The target is a DUF4242 domain-containing protein from a Dehalococcoidia bacterium.

Target sequence: MGLYKVRRVVGELAQDEVDAAALRSIWCLSDYPNVTWHHSMWDKEAGELICLYEAPNEEIIREHAEAARLPCDEVREVSFIDPQEYLHG

Starting nanobody, numbered sequentially along the chain: QVQLQESGGGLVQAGGSLRLSCAAAGRTDSLLSTGWFRQAPGKEREFVGTMYLSSGSTYYADSVKGRFIISRDNAKNTVYLQMNSLKPEDTAVYYCAAAEGLGVKPENFDYWGQGTQVTVSS

Here is the predicted structure of the unmutated complex.
Amino acid sequence: MGLYKVRRVVGELAQDEVDAAALRSIWCLSDYPNVTWHHSMWDKEAGELICLYEAPNEEIIREHAEAARLPCDEVREVSFIDPQEYLHG
Amino acid sequence: QVQLQESGGGLVQAGGSLRLSCAAAGRTDSLLSTGWFRQAPGKEREFVGTMYLSSGSTYYADSVKGRFIISRDNAKNTVYLQMNSLKPEDTAVYYCAAAEGLGVKPENFDYWGQGTQVTVSS
């Protein structure tokens, strides 16, 4: 299992289009029980989505993207840095 | 199950304007976006611009931003590409494309027209 950053070049979207894509993505994830979607960042000016997934490998992330009809312009394994791990009074 | 047909290509002088049309037929209710691509001789097919059909939002390649405008006529199931301030480097075969999903790359598009030639003379 690894944490993956997925960059998607989508152009200019409206909120309802993002909502619909999210619902389709969740629906498709039912076929991928070992893939977990954490959250996504929407860079409206760049026309990009950056999505974070936990998955066994990059290939299954690309398979899900194809099923959900989402672009998959870059997939890279990354590590998360959580500030709460460092909070001490 | 969707057919696209481009028209409006031709020869135009640099600085001139041209409007391309893309007529869609068939089962168009599943389409999420339409887009324009172009291919110059010896080059890969490149993105020009796209429109998401629900919102009408448009997105353009940097090389054409400010000069090209995508619009639509929903009554005619037709999308247009207005090309202004044309340059010789805009010479290419222009393709209309449509998709049931998101994305701006050729692989993100499901349906393609046959292409129309645009030639910009200096």

All structures and binding outcomes here come from computation, and none has been measured.

## Design 1: G103V

Q: Does G103V, in the binder's CDR3 loop, loosen the predicted hold on the target?

A: Yes, greatly. Gly103 only grazes target Val9, Val10 and Pro71, yet with valine the model cannot place the binder reliably. The loop may need glycine's small size or backbone freedom. The starting nanobody remains the baseline, the best design so far.

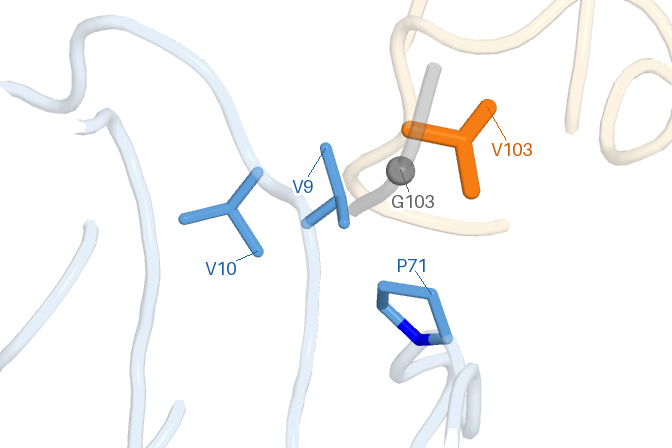
G103V near target Val9, Val10 and Pro71, with the old side chain gray, the new one orange and target residues blue. The close-ups each come from a single predicted structure, whose polar contacts are dashed; a bond that most other predictions lack is treated as absent in the text.

## Design 2: S57L

Q: Would S57L, in CDR2, help or hurt the predicted interaction?

A: Help, by a wide margin. Ser57 rests against target Glu12 alone, while leucine also reaches Leu13 and Ala14. The larger, nonpolar side chain probably buries more of this target loop. S57L joins the baseline.

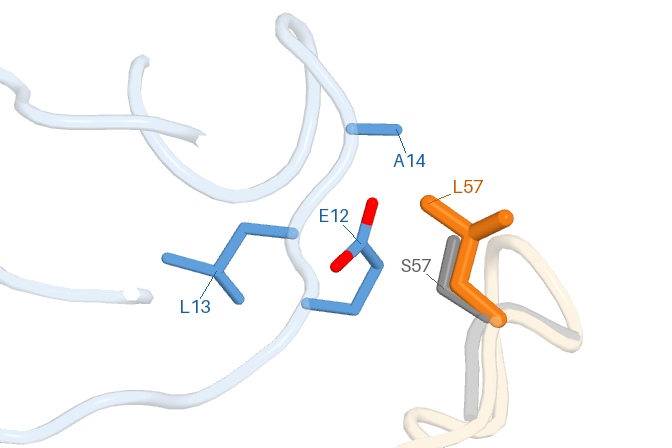
S57L beside target Glu12, Leu13 and Ala14.

## Design 3: Y52M

Q: True or false: compared with the baseline, Y52M in CDR2 changes predicted binding very little.

A: False; it improves. Tyr52 hydrogen-bonds to the backbone of target Val10 and lies against Val10, Glu12, Leu13 and Glu17. Methionine keeps only Leu13 and Glu17, and binder Leu102 loses touch with target Leu70. These losses do not explain the gain, though a flexible, nonpolar chain may fit better here. Y52M is carried forward alongside S57L.

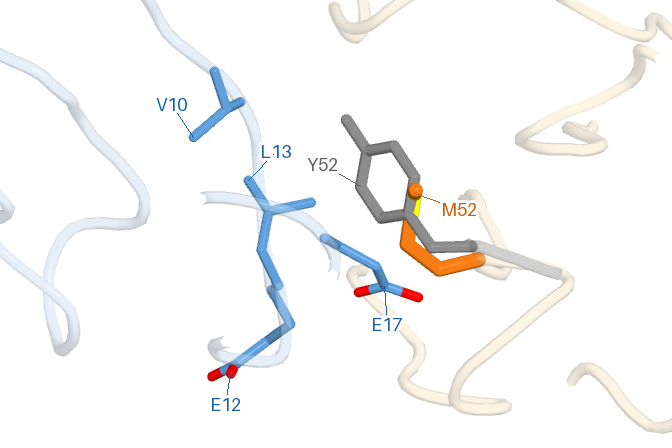
Y52M with target Val10, Glu12, Leu13 and Glu17.

## Design 4: D110Q

Q: How is the CDR3 variant D110Q expected to bind compared with the baseline?

A: About equally well. Asp110 forms a salt bridge with target Arg69, whereas neutral glutamine finds no lasting partner. Binder Leu102 meanwhile picks up target Ala21 and Leu70. The bridge seems dispensable, or its loss is offset. The baseline keeps Asp110.

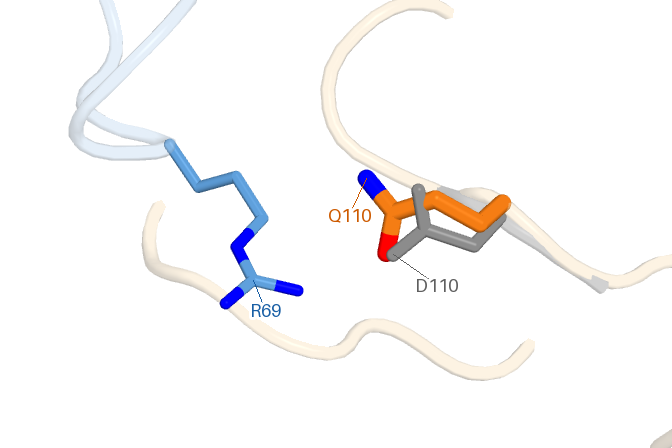
D110Q near target Arg69.

## Design 5: G101F

Q: Does G101F, in CDR3, weaken the modelled grip?

A: Yes, severely. Gly101 just brushes target Arg24 and Arg69. Phenylalanine presses against Glu66 and Arg69, but binder Glu100 loses its backbone hydrogen bond to Arg24, and binder Asp110 its salt bridge to Arg69. The ring probably disturbs how the loop sits. Gly101 stays.

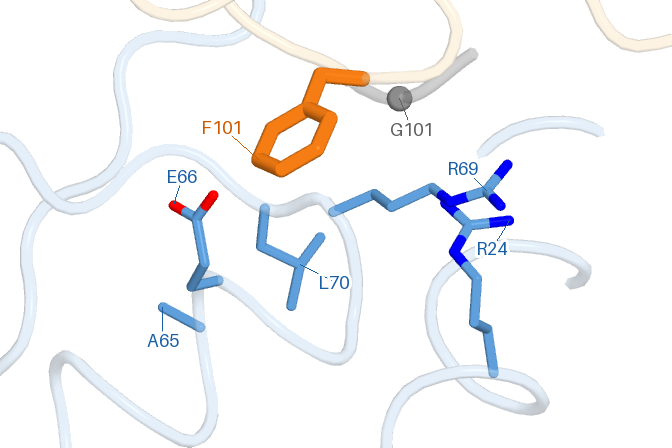
G101F among target Arg24, Ala65, Glu66, Arg69 and Leu70.

## Design 6: D110E

Q: Is D110E predicted to help or hurt?

A: Neither, really. Glutamate is one carbon longer than aspartate, with the same charge, and it preserves the salt bridge to target Arg69. Binder Leu102 again gains target Ala21 and Leu70. Since glutamine fares similarly, position 110 appears tolerant. The baseline is unchanged.

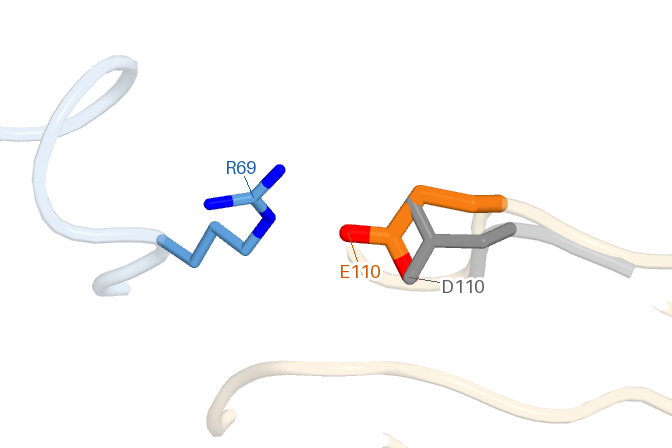
D110E beside target Arg69.

## Design 7: M52K

Q: True or false: M52K makes little difference to computed binding.

A: False; it deteriorates sharply. Lysine retains methionine's contacts with target Leu13 and Glu17 and hydrogen-bonds to the Val10 backbone, as tyrosine does. Binder Val104 gains contact with Val10, but binder Leu102 loses both that residue and its backbone bond to target Arg69. A charge beside this nonpolar patch may be costly and may unseat CDR3. Met52 is kept.

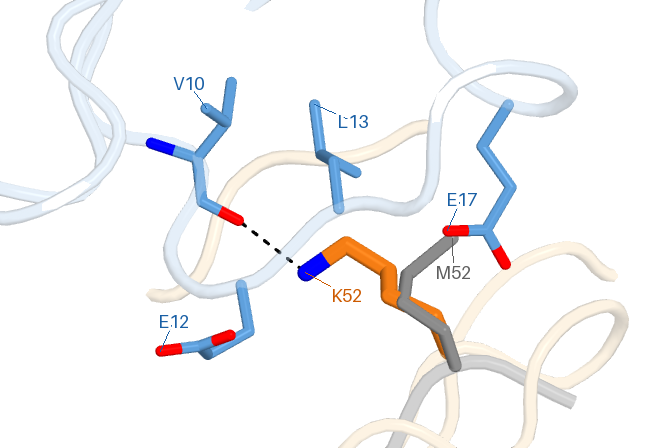
M52K with target Val10, Glu12, Leu13 and Glu17.

## Design 8: G103R

Q: How does the predicted binding of G103R compare with the baseline's?

A: It is far weaker. Glycine sits lightly against target Val9 and Pro71, and with arginine no dependable complex emerges. A long, charged side chain does as poorly as compact valine, suggesting a limit on space or backbone shape. The edit is dropped.

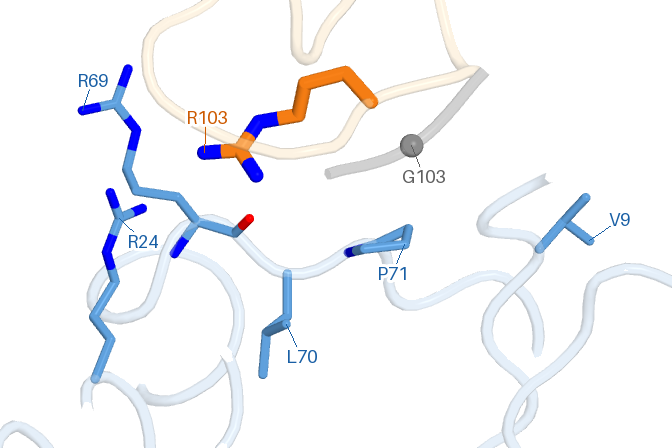
G103R laid onto the baseline's pose, with target Val9, Arg24, Arg69, Leu70 and Pro71.

## Design 9: E100D

Q: Does E100D, in CDR3, reduce the expected hold?

A: No, it is essentially unaffected. Like glutamate, aspartate makes a salt bridge with target Arg69 and a backbone hydrogen bond to Arg24 on a target helix. The shorter acid appears to reach well enough. The baseline retains Glu100.

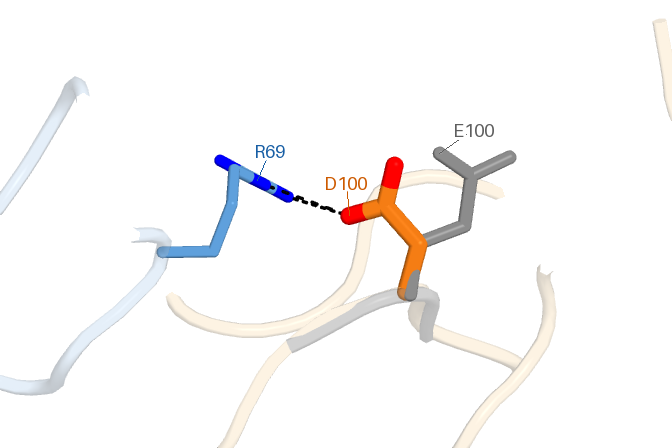
E100D beside target Arg69.

## Design 10: L102N

Q: Would L102N, in CDR3, help or hurt the modelled interaction?

A: Hurt, heavily. Leu102 nestles against target Val10 and Leu13, and its backbone hydrogen-bonds to that of Arg69. With asparagine, the binder's placement becomes uncertain. Asparagine is close to leucine in size but polar, so it likely suits these greasy neighbours poorly. Leu102 stays.

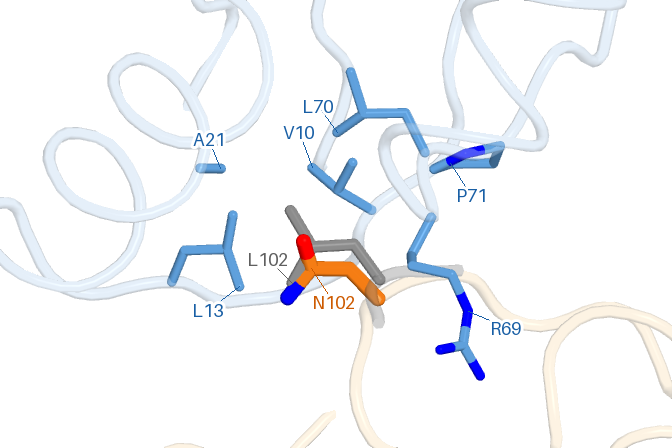
L102N overlaid on the baseline's pose, with target Val10, Leu13, Ala21, Arg69, Leu70 and Pro71.

## Design 11: G101W

Q: True or false: G101W leaves predicted binding much as it is.

A: False; it falls steeply. Where glycine hardly meets the target, tryptophan leans on Glu66, Arg69 and Leu70, and binder Asp110 loses its bridge to Arg69. As with phenylalanine, the added contact may come at the price of crowding the loop. The baseline stands.

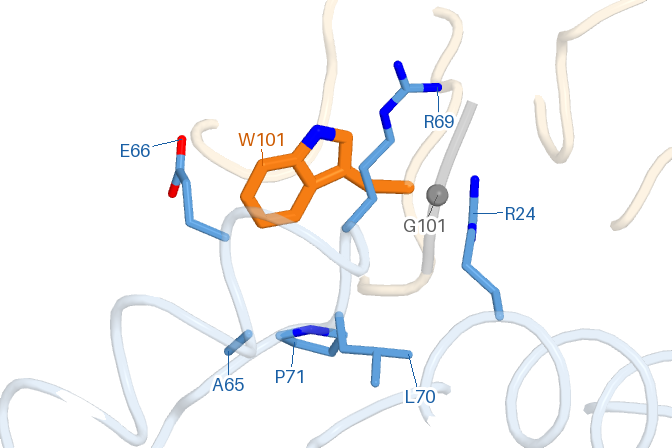
G101W among target Arg24, Ala65, Glu66, Arg69, Leu70 and Pro71.

## Design 12: G103P

Q: How does G103P bind in the model, relative to the baseline?

A: Much more weakly. Glycine's faint contact with target Val9 and Pro71 gives way to a complex the model cannot settle on. Proline both adds bulk and restricts the backbone. Together with valine and arginine, it suggests that CDR3 needs glycine here to fit. Gly103 remains.

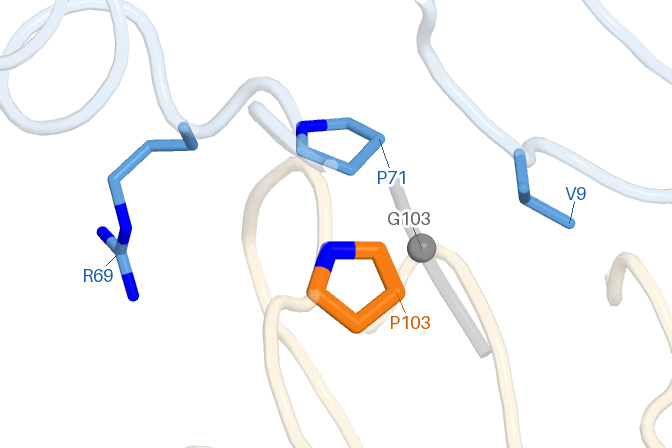
G103P superimposed on the baseline's pose, with target Val9, Arg69 and Pro71.

## Design 13: G101E

Q: Does G101E lessen the predicted hold?

A: Yes, drastically. Glutamate lies against target Arg69, which glycine only skims, but forms no salt bridge. Binder Glu100 and Asp110 both lose their bridges to that arginine, and the Glu100 backbone switches its hydrogen bond from target Arg24 to Arg69. Even a complementary charge seems to displace the loop. The edit is set aside.

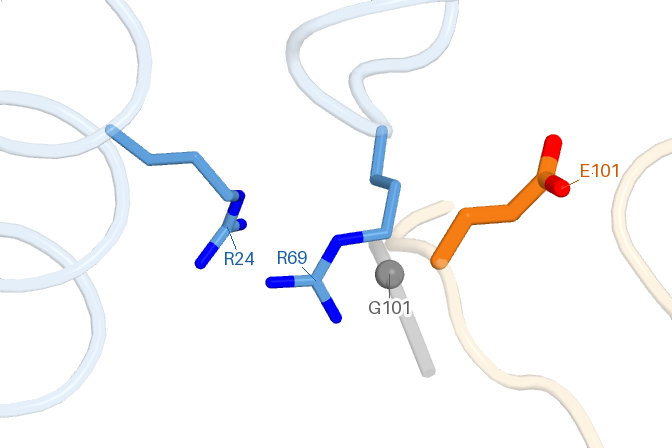
G101E near target Arg24 and Arg69.

## Design 14: L102P

Q: Should L102P be expected to help or hurt?

A: Hurt, and badly. The model finds no convincing arrangement for the pair. Proline lacks leucine's reach toward target Val10 and Leu13, and it has no backbone NH, which could compromise the bond to Arg69. Being nonpolar is apparently not enough. The baseline keeps leucine.

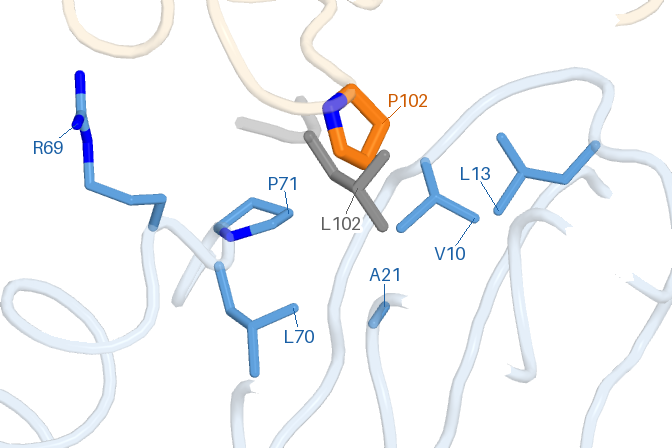
L102P laid onto the baseline's pose, with target Val10, Leu13, Ala21, Arg69, Leu70 and Pro71.

## Design 15: E100L

Q: True or false: E100L hardly alters computed binding.

A: True. Leucine keeps the backbone hydrogen bond to target Arg24 and rests against Arg69 in place of glutamate's salt bridge. Binder Asp110 loses its bridge too. Neither charge pair with Arg69 seems essential, although the new packing may compensate. The baseline does not change.

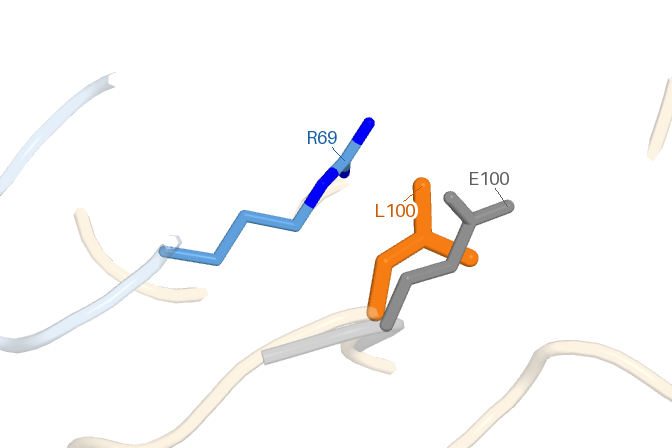
E100L beside target Arg69.

## Design 16: S54H

Q: How is S54H, in CDR2, predicted to bind compared with the baseline?

A: More weakly. Ser54 tucks against Glu17 on a target helix, and histidine trades that contact for a hydrogen bond to neighbouring Asp16. The new bond is probably exposed to water and worth less than serine's close fit. Ser54 is retained.

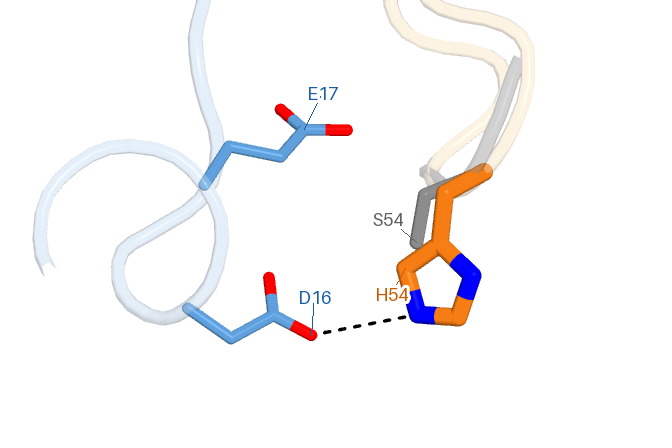
S54H near target Asp16 and Glu17.

## Design 17: G101Q

Q: Does G101Q reduce the modelled hold?

A: Yes, though less steeply than the other edits here. Glutamine adds packing against target Arg69, while the bond from binder Glu100 to target Arg24 and the bridge from binder Asp110 to Arg69 disappear. That bridge is lost harmlessly in other designs, so the likelier shared problem is too little room for a side chain. Gly101 stays.

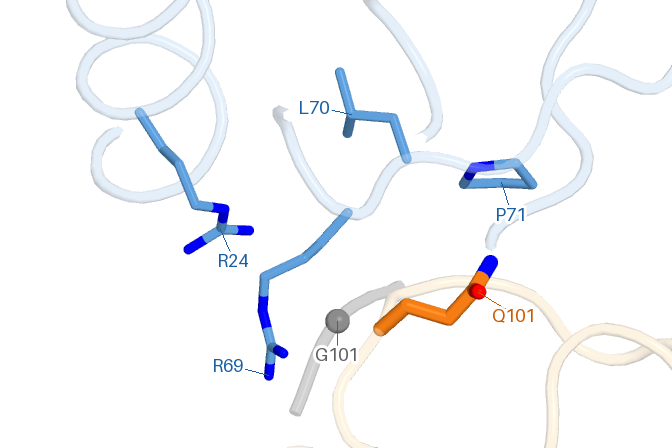
G101Q with target Arg24, Arg69, Leu70 and Pro71.

## Design 18: L102H

Q: Would L102H help or hurt predicted binding?

A: Hurt, to a large degree. Once histidine replaces the leucine that lies against target Val10 and Leu13, no trustworthy binding position is found. A flat, polar ring presumably matches this patch in neither shape nor chemistry. The edit is not adopted.

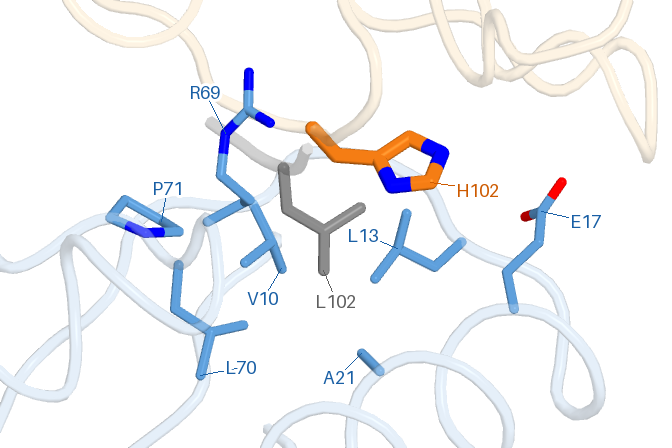
L102H overlaid on the baseline's pose, with target Val10, Leu13, Glu17, Ala21, Arg69, Leu70 and Pro71.

## The final design

The best design overall carries S57L and Y52M. It is predicted to bind far better than the starting nanobody, and its interface is modelled with confidence.

Final sequence: QVQLQESGGGLVQAGGSLRLSCAAAGRTDSLLSTGWFRQAPGKEREFVGTMMLSSGLTYYADSVKGRFIISRDNAKNTVYLQMNSLKPEDTAVYYCAAAEGLGVKPENFDYWGQGTQVTVSS

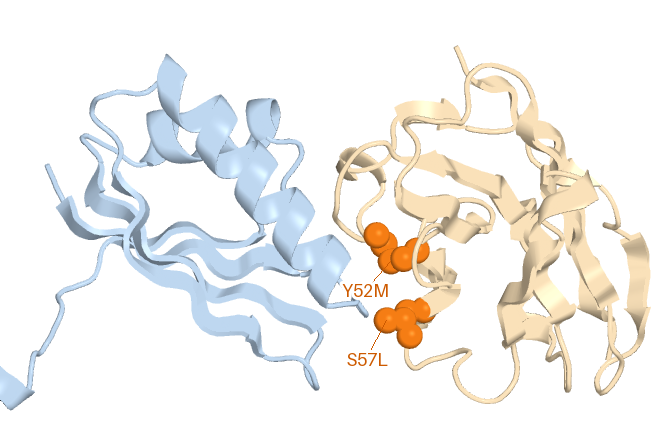
The final complex, with the target pale blue, the binder pale orange and the side chains that differ from the start as orange spheres.

## What this target wants

The predictions favor nonpolar side chains around target Leu13. In the binder, that means leucine at 57 along Glu12 to Ala14, methionine at 52 against Leu13 and Glu17, and leucine at 102 against Val10 and Leu13. They strongly disfavor lysine at 52 and asparagine, proline or histidine at 102.

They also favor glycine at 101 and 103, on either side of Leu102. Both make little contact, yet every replacement tried lowers predicted binding. At 54, small serine is preferred to histidine.

Binder positions 100 and 110 are more forgiving: each accepts either acid or the neutral residue tried, so the salt bridges to target Arg69 look optional. The remaining contacts are untested and reasonable to keep. These are binder Ser55 hydrogen-bonding to target Glu17, Tyr59 against target Gly11, Val104 against target Val9, and Lys105 paired with target Asp73.

Above all, the predictions favor covering the target's nonpolar patch while leaving the middle of CDR3 undisturbed.